An arginine on a surface helix gives this site its character: it is long and positively charged, and a second arginine sits about one helical turn further on. They belong to the methylated-DNA--[protein]-cysteine S-methyltransferase of Listeria, a DNA repair enzyme that takes alkyl groups from damaged DNA onto one of its own cysteines.

The target sequence: MIYDLVEEVGLYVAKTSRGVCYIGNNFDDLAAFSKKKFGGEEFRRSAEFERESADLKAYFNGKKVAFDWSFDLATSDFTARVFQVLRTIPYGQTATYSEIAEKMGNKKAVRAVGRAIGSNPVLIAIPCHRVIGKSGKLTGYRDGLALKEKLLHIENA

The binder is a small protein of 92 residues, and its starting sequence is: MSSLAEIAARFIEDALEVLEQAGRSSERARRAVRDIYEALARRGRVSEEEARRLVARHTRGLPEGAREIIWLQVAAGDFPDDPDADLFRFDR

Here is the predicted structure of the unmutated complex.
Amino acid sequence: MIYDLVEEVGLYVAKTSRGVCYIGNNFDDLAAFSKKKFGGEEFRRSAEFERESADLKAYFNGKKVAFDWSFDLATSDFTARVFQVLRTIPYGQTATYSEIAEKMGNKKAVRAVGRAIGSNPVLIAIPCHRVIGKSGKLTGYRDGLALKEKLLHIENA
Amino acid sequence: MSSLAEIAARFIEDALEVLEQAGRSSERARRAVRDIYEALARRGRVSEEEARRLVARHTRGLPEGAREIIWLQVAAGDFPDDPDADLFRFDR
Repeated sequence: MIYDLVEEVGLYVAKTSRGVCYIGNNFDDLAAFSKKKFGGEEFRRSAEFERESADLKAYFNGKKVAFDWSFDLATSDFTARVFQVLRTIPYGQTATYSEIAEKMGNKKAVRAVGRAIGSNPVLIAIPCHRVIGKSGKLTGYRDGLALKEKLLHIENA
Repeated sequence: MSSLAEIAARFIEDALEVLEQAGRSSERARRAVRDIYEALARRGRVSEEEARRLVARHTRGLPEGAREIIWLQVAAGDFPDDPDADLFRFDR
């Protein structure tokens, strides 16, 4: 697993030969993720992130970016399905946790859906920040509510 | 108003349906779900690490897909659409 820091936006990005596997704002969390998911093998900084860096910078400058990347997500079939549904939420729109569970075919899965959303390893590109409570309340976000609020603001600007 | 036992029964029913729809239901998986929620209801608040150990113990030998669904359903986190969700949240 290689990684880089996109300094202009303050985010670490990591990938394997299969694709992007992590985006977050904390190096220690990235290092722990590498150990937990990939055994810490070949964990090193690399500049081979030109596309990913350019896309993230464009996103933070208010541009609509599709993030047409390959991903390497080590998840269960259930969690993978949740992430597929998240990726259908259009830029600048939101969905509730219950709406995601309903798209999964079972509103009773909303708690498992919520937990799966919180486990998203690739922030922004898998748009878990677009999921909110029915009241409009922002609830959990892996790397902090301040980042979630910023991402939603960027998309509504 | 719901008692803690009634809330646990509802959470058990929800988790069993999630397993069934995912094609991960089995007699052992259903027993694990019931045992976990009954243990949580008796103990009250536990740490996330204690909850993870409890789930791991009761799901030993199940396929990983079933184990993960059970953990995700038990470990819910913030869920603003269910007023009872906080009763089974873990201490940080």

The two arginines are the target's Arg111 and Arg115. Lys108 shares their helix, as do the small residues Ala109, Ala112 and Gly114. Phe78 lies on a neighbouring helix, and loops carrying Gly105, Gly133 and Thr139 border the patch. Structures and outcomes alike are computed, not measured: what each sequence change does is inferred from how a structure prediction model rates the interface. Whether any of these designs binds in reality is unknown.

The starting design has no docked arrangement that the model trusts, so there are no reliable contacts to begin from. What happens if Ala76, in the binder loop just after its fourth helix, loses its side chain through A76G? The modelled interface improves greatly, and the edited design becomes the parent. A trusted pose now appears, with Gly76 only brushing the target's Arg111 and Arg115. Those slight contacts can't account for so large a gain. Glycine's extra backbone freedom may help the loop settle, though this is an inference.

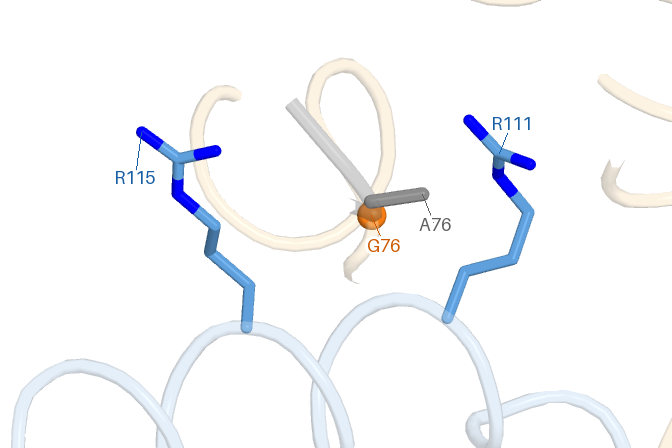
A76G in the binder, with the old side chain in gray, the new residue in orange and the target's Arg111 and Arg115 in blue. Here and below, any dashes link polar atoms that lie close in one sampled model; the description keeps to bonds found in a majority of the models.

Can the loop take its alanine back if an acid nearby is lengthened at the same time, as in G76A + D81E? This pair is predicted to bind far worse, and the parent stays. In the parent, the side chain of binder Asp81 hydrogen-bonds to the backbone of the target's Tyr97, Ser98 and Lys134, and to the side chain of Ser98. With both edits in place, the trusted pose is gone. Since the first round shows how much glycine matters at 76, G76A could explain the loss by itself; the share due to D81E is unknown.

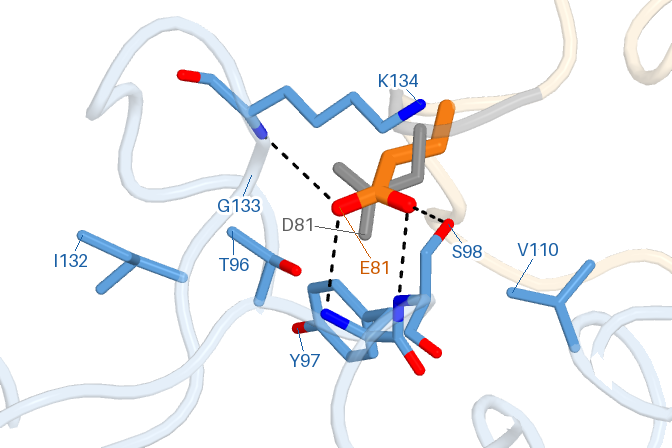
D81E in the binder loop, beside the target's Thr96, Tyr97, Ser98, Val110, Ile132, Gly133 and Lys134.

Next, what if a negative charge on the binder's third helix becomes a positive one, through E48R? The edit is predicted to be severely damaging, so the parent is unchanged. Glu48 forms a salt bridge with the target's Arg115, and after the swap the model finds no dependable pose. The likely reason is charge: arginine facing arginine should repel where glutamate attracts.

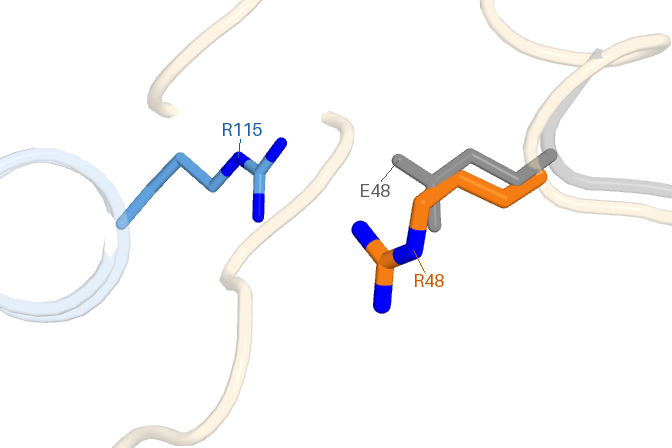
E48R on the binder's third helix, with the target's Arg115.

On the first helix, does Gln21 need to be neutral, or will Q21E do as well? The edit is predicted to be tolerated, with no real change, and the parent is kept. Gln21 hydrogen-bonds through its side chain to the backbone of the target's Gly105 and to Asn106, and also packs against Asn106. Glu21 keeps only the packing. The modelled interface seems not to depend heavily on those hydrogen bonds, perhaps because the two side chains are so similar in size.

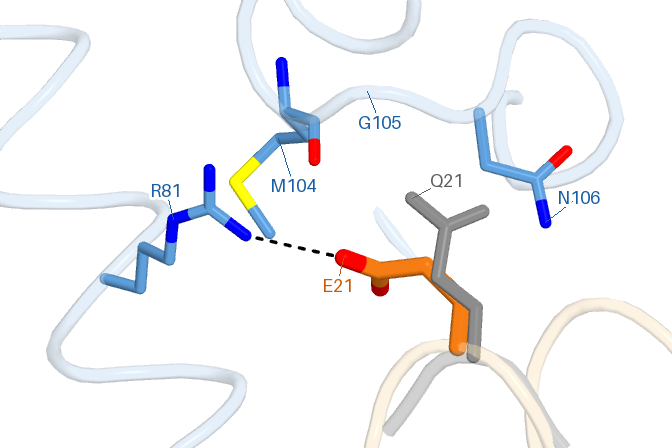
Q21E on the binder's first helix, near the target's Arg81, Met104, Gly105 and Asn106.

Could a greasy side chain replace the acid at position 81, as in D81M? The modelled interface deteriorates, and the parent stands. Met81 gives up the hydrogen bonds to Tyr97, Ser98 and Lys134 and packs on the target's Arg111 instead, while the whole pose shifts. Nearby, binder Asp78 loses a backbone hydrogen bond to Thr139, and Phe79 no longer packs on Tyr97 or Val110. Methionine's side chain is a poor replacement for aspartate's hydrogen bonding, which probably contributes.

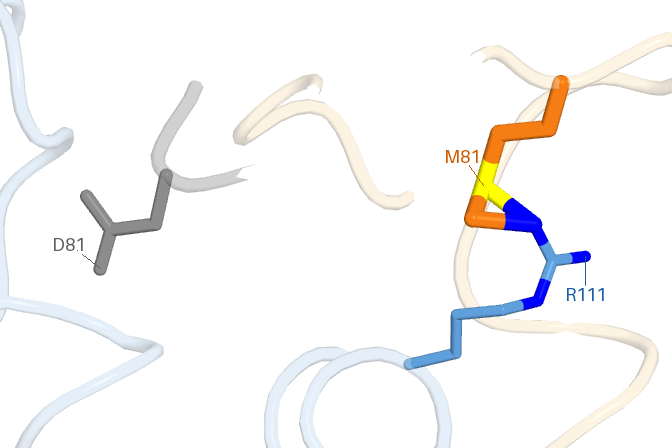
D81M with the earlier binder laid onto the new pose, and the target's Arg111 alongside.

If methionine is too greasy, what about a side chain that is large but carries a hydroxyl, D81Y? It is predicted to bind far worse, and the parent remains. No trustworthy pose survives, so the contacts of Tyr81 can't be described. Tyrosine is much bulkier than aspartate and lacks its negative charge, and either difference could be at fault here.

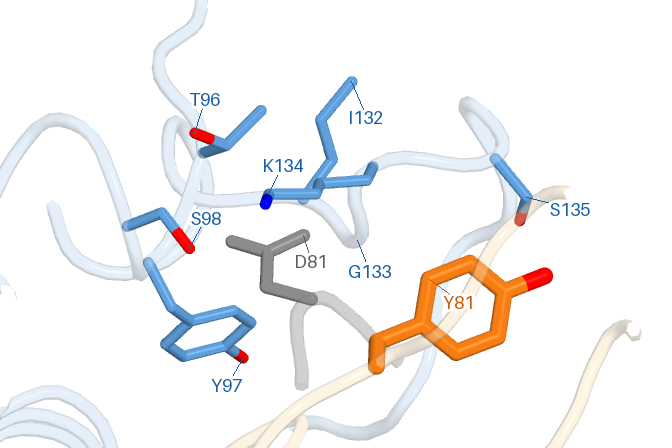
D81Y in the binder loop, with the target's Thr96, Tyr97, Ser98, Ile132, Gly133, Lys134 and Ser135.

Two edits come together in the following round: what do E68N + F88Y do, one on the fourth helix and one in a late loop? Together they are predicted to diminish binding sharply, and the parent is retained. Glu68 hydrogen-bonds through its side chain to the target's Ser76, both backbone and side chain, and to Thr79. Phe88 merely grazes Arg111. The pose is lost with both edits present. Asparagine is shorter than glutamate and uncharged, so it may not replace those contacts, but the round can't say which edit does the harm.

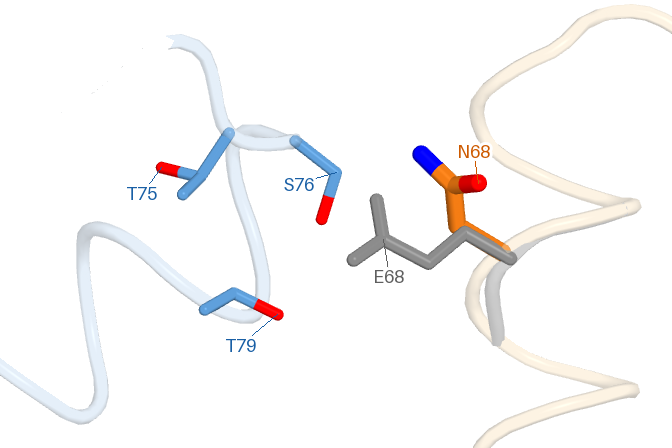
E68N laid onto the earlier design's pose, with the target's Thr75, Ser76 and Thr79.

Is a large aromatic the best choice at position 79, or would a small polar residue serve, as in F79N? The modelled interface improves, and this design becomes the new parent. Phe79 packs on the target's Tyr97, Val110, Arg111 and Gly114, whereas Asn79 keeps only Tyr97. Around it, binder Asp78 now packs on Gly140 and Asp81 on Gly133, though Asp81 loses its hydrogen bond to the backbone of Ser98. The smaller side chain may let the loop sit better, but the contacts alone don't fully explain the gain.

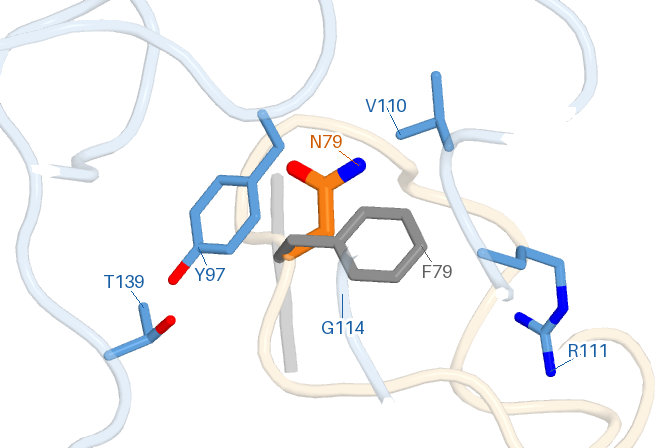
F79N in the binder loop, with the target's Tyr97, Val110, Arg111, Gly114 and Thr139.

Does an acid that hardly reaches the target still matter, if D82S removes its charge? The edit is predicted to be damaging, though not drastically, and the parent holds. Asp82 has only a marginal contact with Arg111, and Ser82 has no lasting one. Binder Pro80 also stops packing on the target's Lys137. A negative charge near Arg111 may be favorable even without close contact.

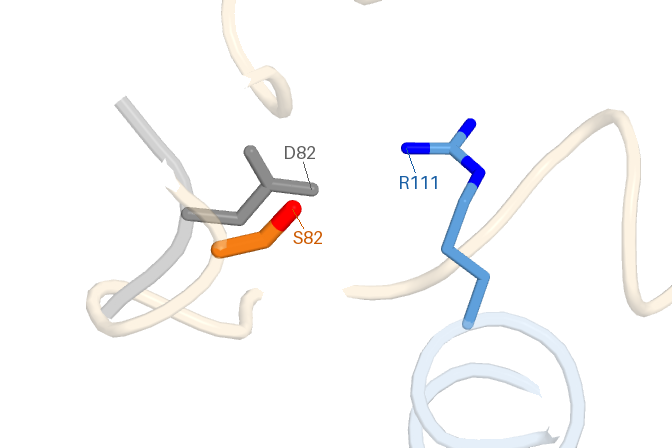
D82S in the binder loop, near the target's Arg111.

If acids suit arginines, why not place one right beside Arg115 with A75D? This edit is predicted to bind far worse, leaving the parent in place. Ala75, on the fourth helix, packs directly on Arg115; with aspartate there, no reliable pose remains. Opposite charge evidently isn't enough in the model. The spot may be too tight for a larger, charged side chain.

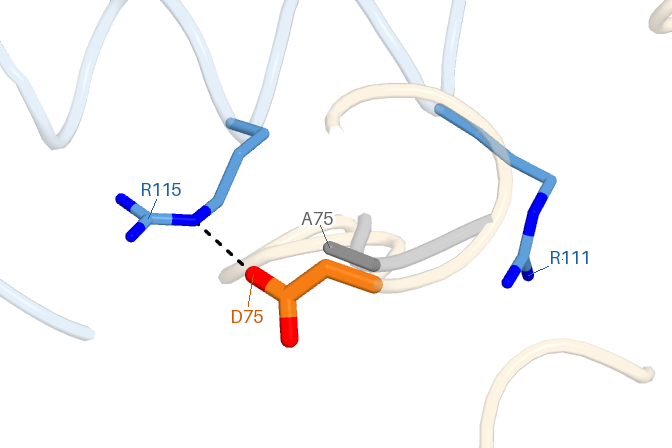
A75D on the binder's fourth helix, with the target's Arg111 and Arg115.

What about a residue that doesn't touch the target at all, changed only slightly by V46I? The modelled interface is essentially unchanged, and the parent stays. Neither Val46 nor Ile46 has a lasting contact with the target. Both are nonpolar and differ little in size, which fits the flat result.

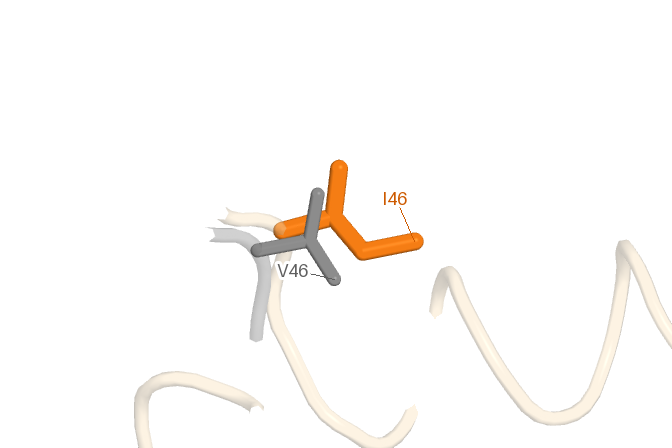
V46I in a binder loop, where no target residue is close enough to be drawn.

Can Gln21 become a long positive residue while the loop's asparagine shrinks, in Q21R + N79S? The pair is predicted to bind worse, so the parent is kept. Arg21 does well on contacts, packing on the target's Asn106 and hydrogen-bonding to the backbone of Gly105. Ser79, by contrast, only skims Tyr97 and Val110. Asp81 gains hydrogen bonds to Tyr97 and Ser98, yet Asp78 loses its backbone hydrogen bond to Thr139 and Pro80 its packing on Lys137. Serine's smaller size may weaken the hold on Tyr97, but the two edits can't be separated.

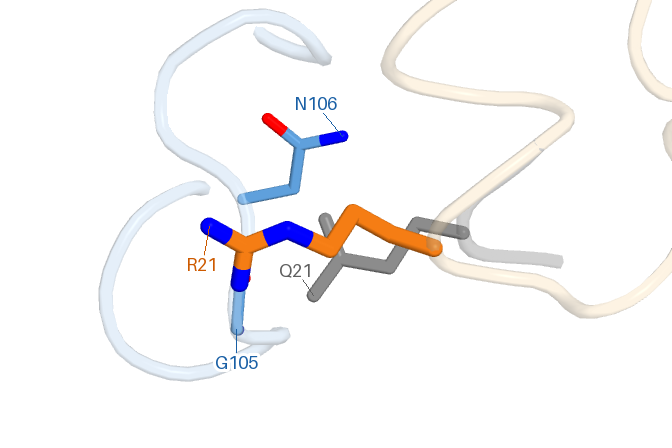
Q21R on the binder's first helix, with the target's Gly105 and Asn106.

How does the fourth helix respond when a greasy residue turns acidic and its polar neighbor turns greasy, as in L72E + Q73L? The pair is predicted to be severely damaging, and the parent stands. Leu72 packs on the target's Phe78, Ala112 and Arg115. Gln73 packs on Ala112, and its side chain hydrogen-bonds to the backbone of Lys108 and Ala112. No dependable pose is left. A charge set against Phe78 and Ala112 is a plausible cause, but the share of each edit remains open.

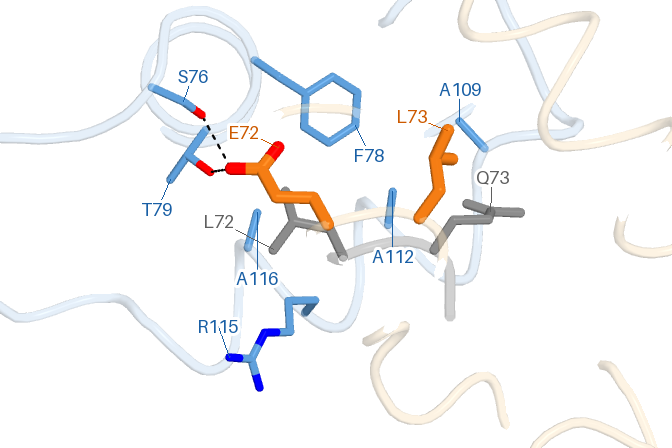
L72E and Q73L on the binder's fourth helix, with the target's Ser76, Phe78, Thr79, Ala109, Ala112, Arg115 and Ala116.

Would an aromatic ring at position 73 fare differently, in V46I + Q73F? The pair is predicted to boost binding, and it becomes the parent. V46I on its own changes nothing in this same background, so the gain points to Q73F. Phe73 loses the side-chain hydrogen bonds to Lys108 and Ala112, but it packs on Arg111 as well as Ala112 and keeps its backbone hydrogen bond to Arg111. A flat aromatic ring can pair well with an arginine side chain, which may outweigh the loss.

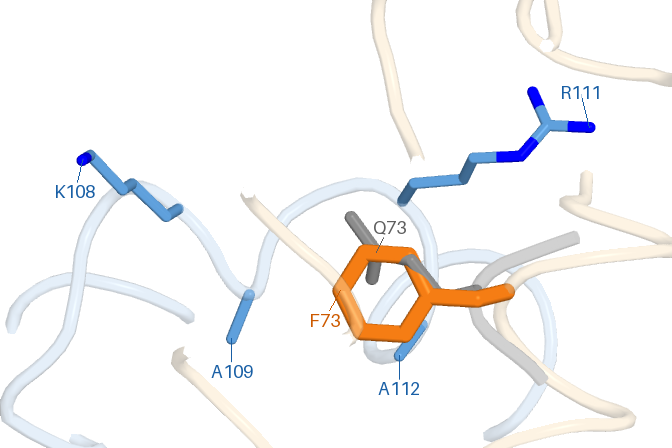
Q73F on the binder's fourth helix, with the target's Lys108, Ala109, Arg111 and Ala112.

Does the same helix need a fully greasy residue against Phe78, or is the smaller, partly polar one in I69T enough? The modelled interface deteriorates badly, and the parent is unchanged. Ile69 packs on the target's Phe78; Thr69 has no lasting contact. Binder Arg24 also loses its salt bridge with Asp77, and Glu68 its side-chain hydrogen bonds to Ser76 and Thr79. Threonine offers less nonpolar surface to the phenylalanine, which probably loosens this edge.

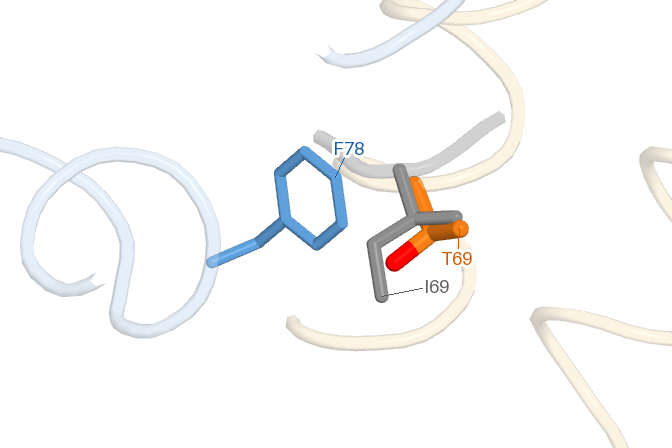
I69T on the binder's fourth helix, with the target's Phe78.

The best design is therefore the one carrying A76G + F79N + V46I + Q73F, predicted to bind far better than the start: MSSLAEIAARFIEDALEVLEQAGRSSERARRAVRDIYEALARRGRISEEEARRLVARHTRGLPEGAREIIWLFVAGGDNPDDPDADLFRFDR

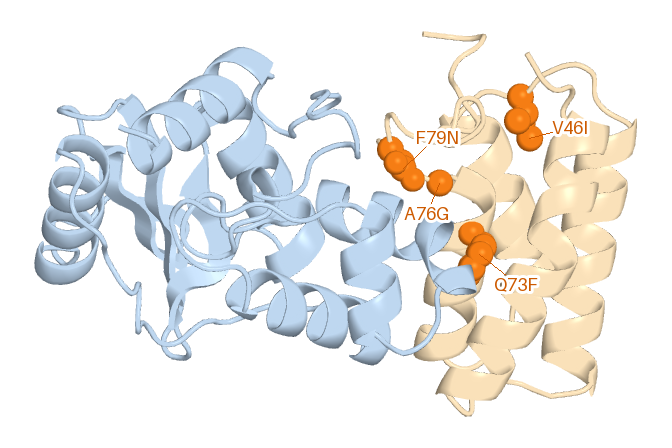
The whole complex, with the target in pale blue, the binder in pale orange and the side chains that differ from the start as orange spheres.

What does this target want from a binder? The predictions favor a fourth helix that lies against the arginine-bearing helix, with nonpolar side chains facing Phe78 and Ala112. Ile69 fills that role, and threonine there is costly. Leu72 appears to do the same, although its replacement was tested only alongside another edit. Position 73 favors phenylalanine over glutamine, while leucine there remains unjudged. Position 75 calls for something small, and aspartate is best avoided.

Acids pay off where they have the right partner. Glu48 suits Arg115, and reversing its charge is strongly disfavored. Asp81 is better than methionine or tyrosine, with glutamate unresolved, and Asp82 is better than serine. Glu68 looks valuable for its hydrogen bonds to Ser76 and Thr79, but that rests on a paired edit.

In the loop, glycine is strongly favored over alanine at 76, and asparagine over phenylalanine at 79, so more contact is not always better. Position 21 accepts glutamine or glutamate about equally, and arginine there is untested alone. Position 46 looks free to vary between valine and isoleucine.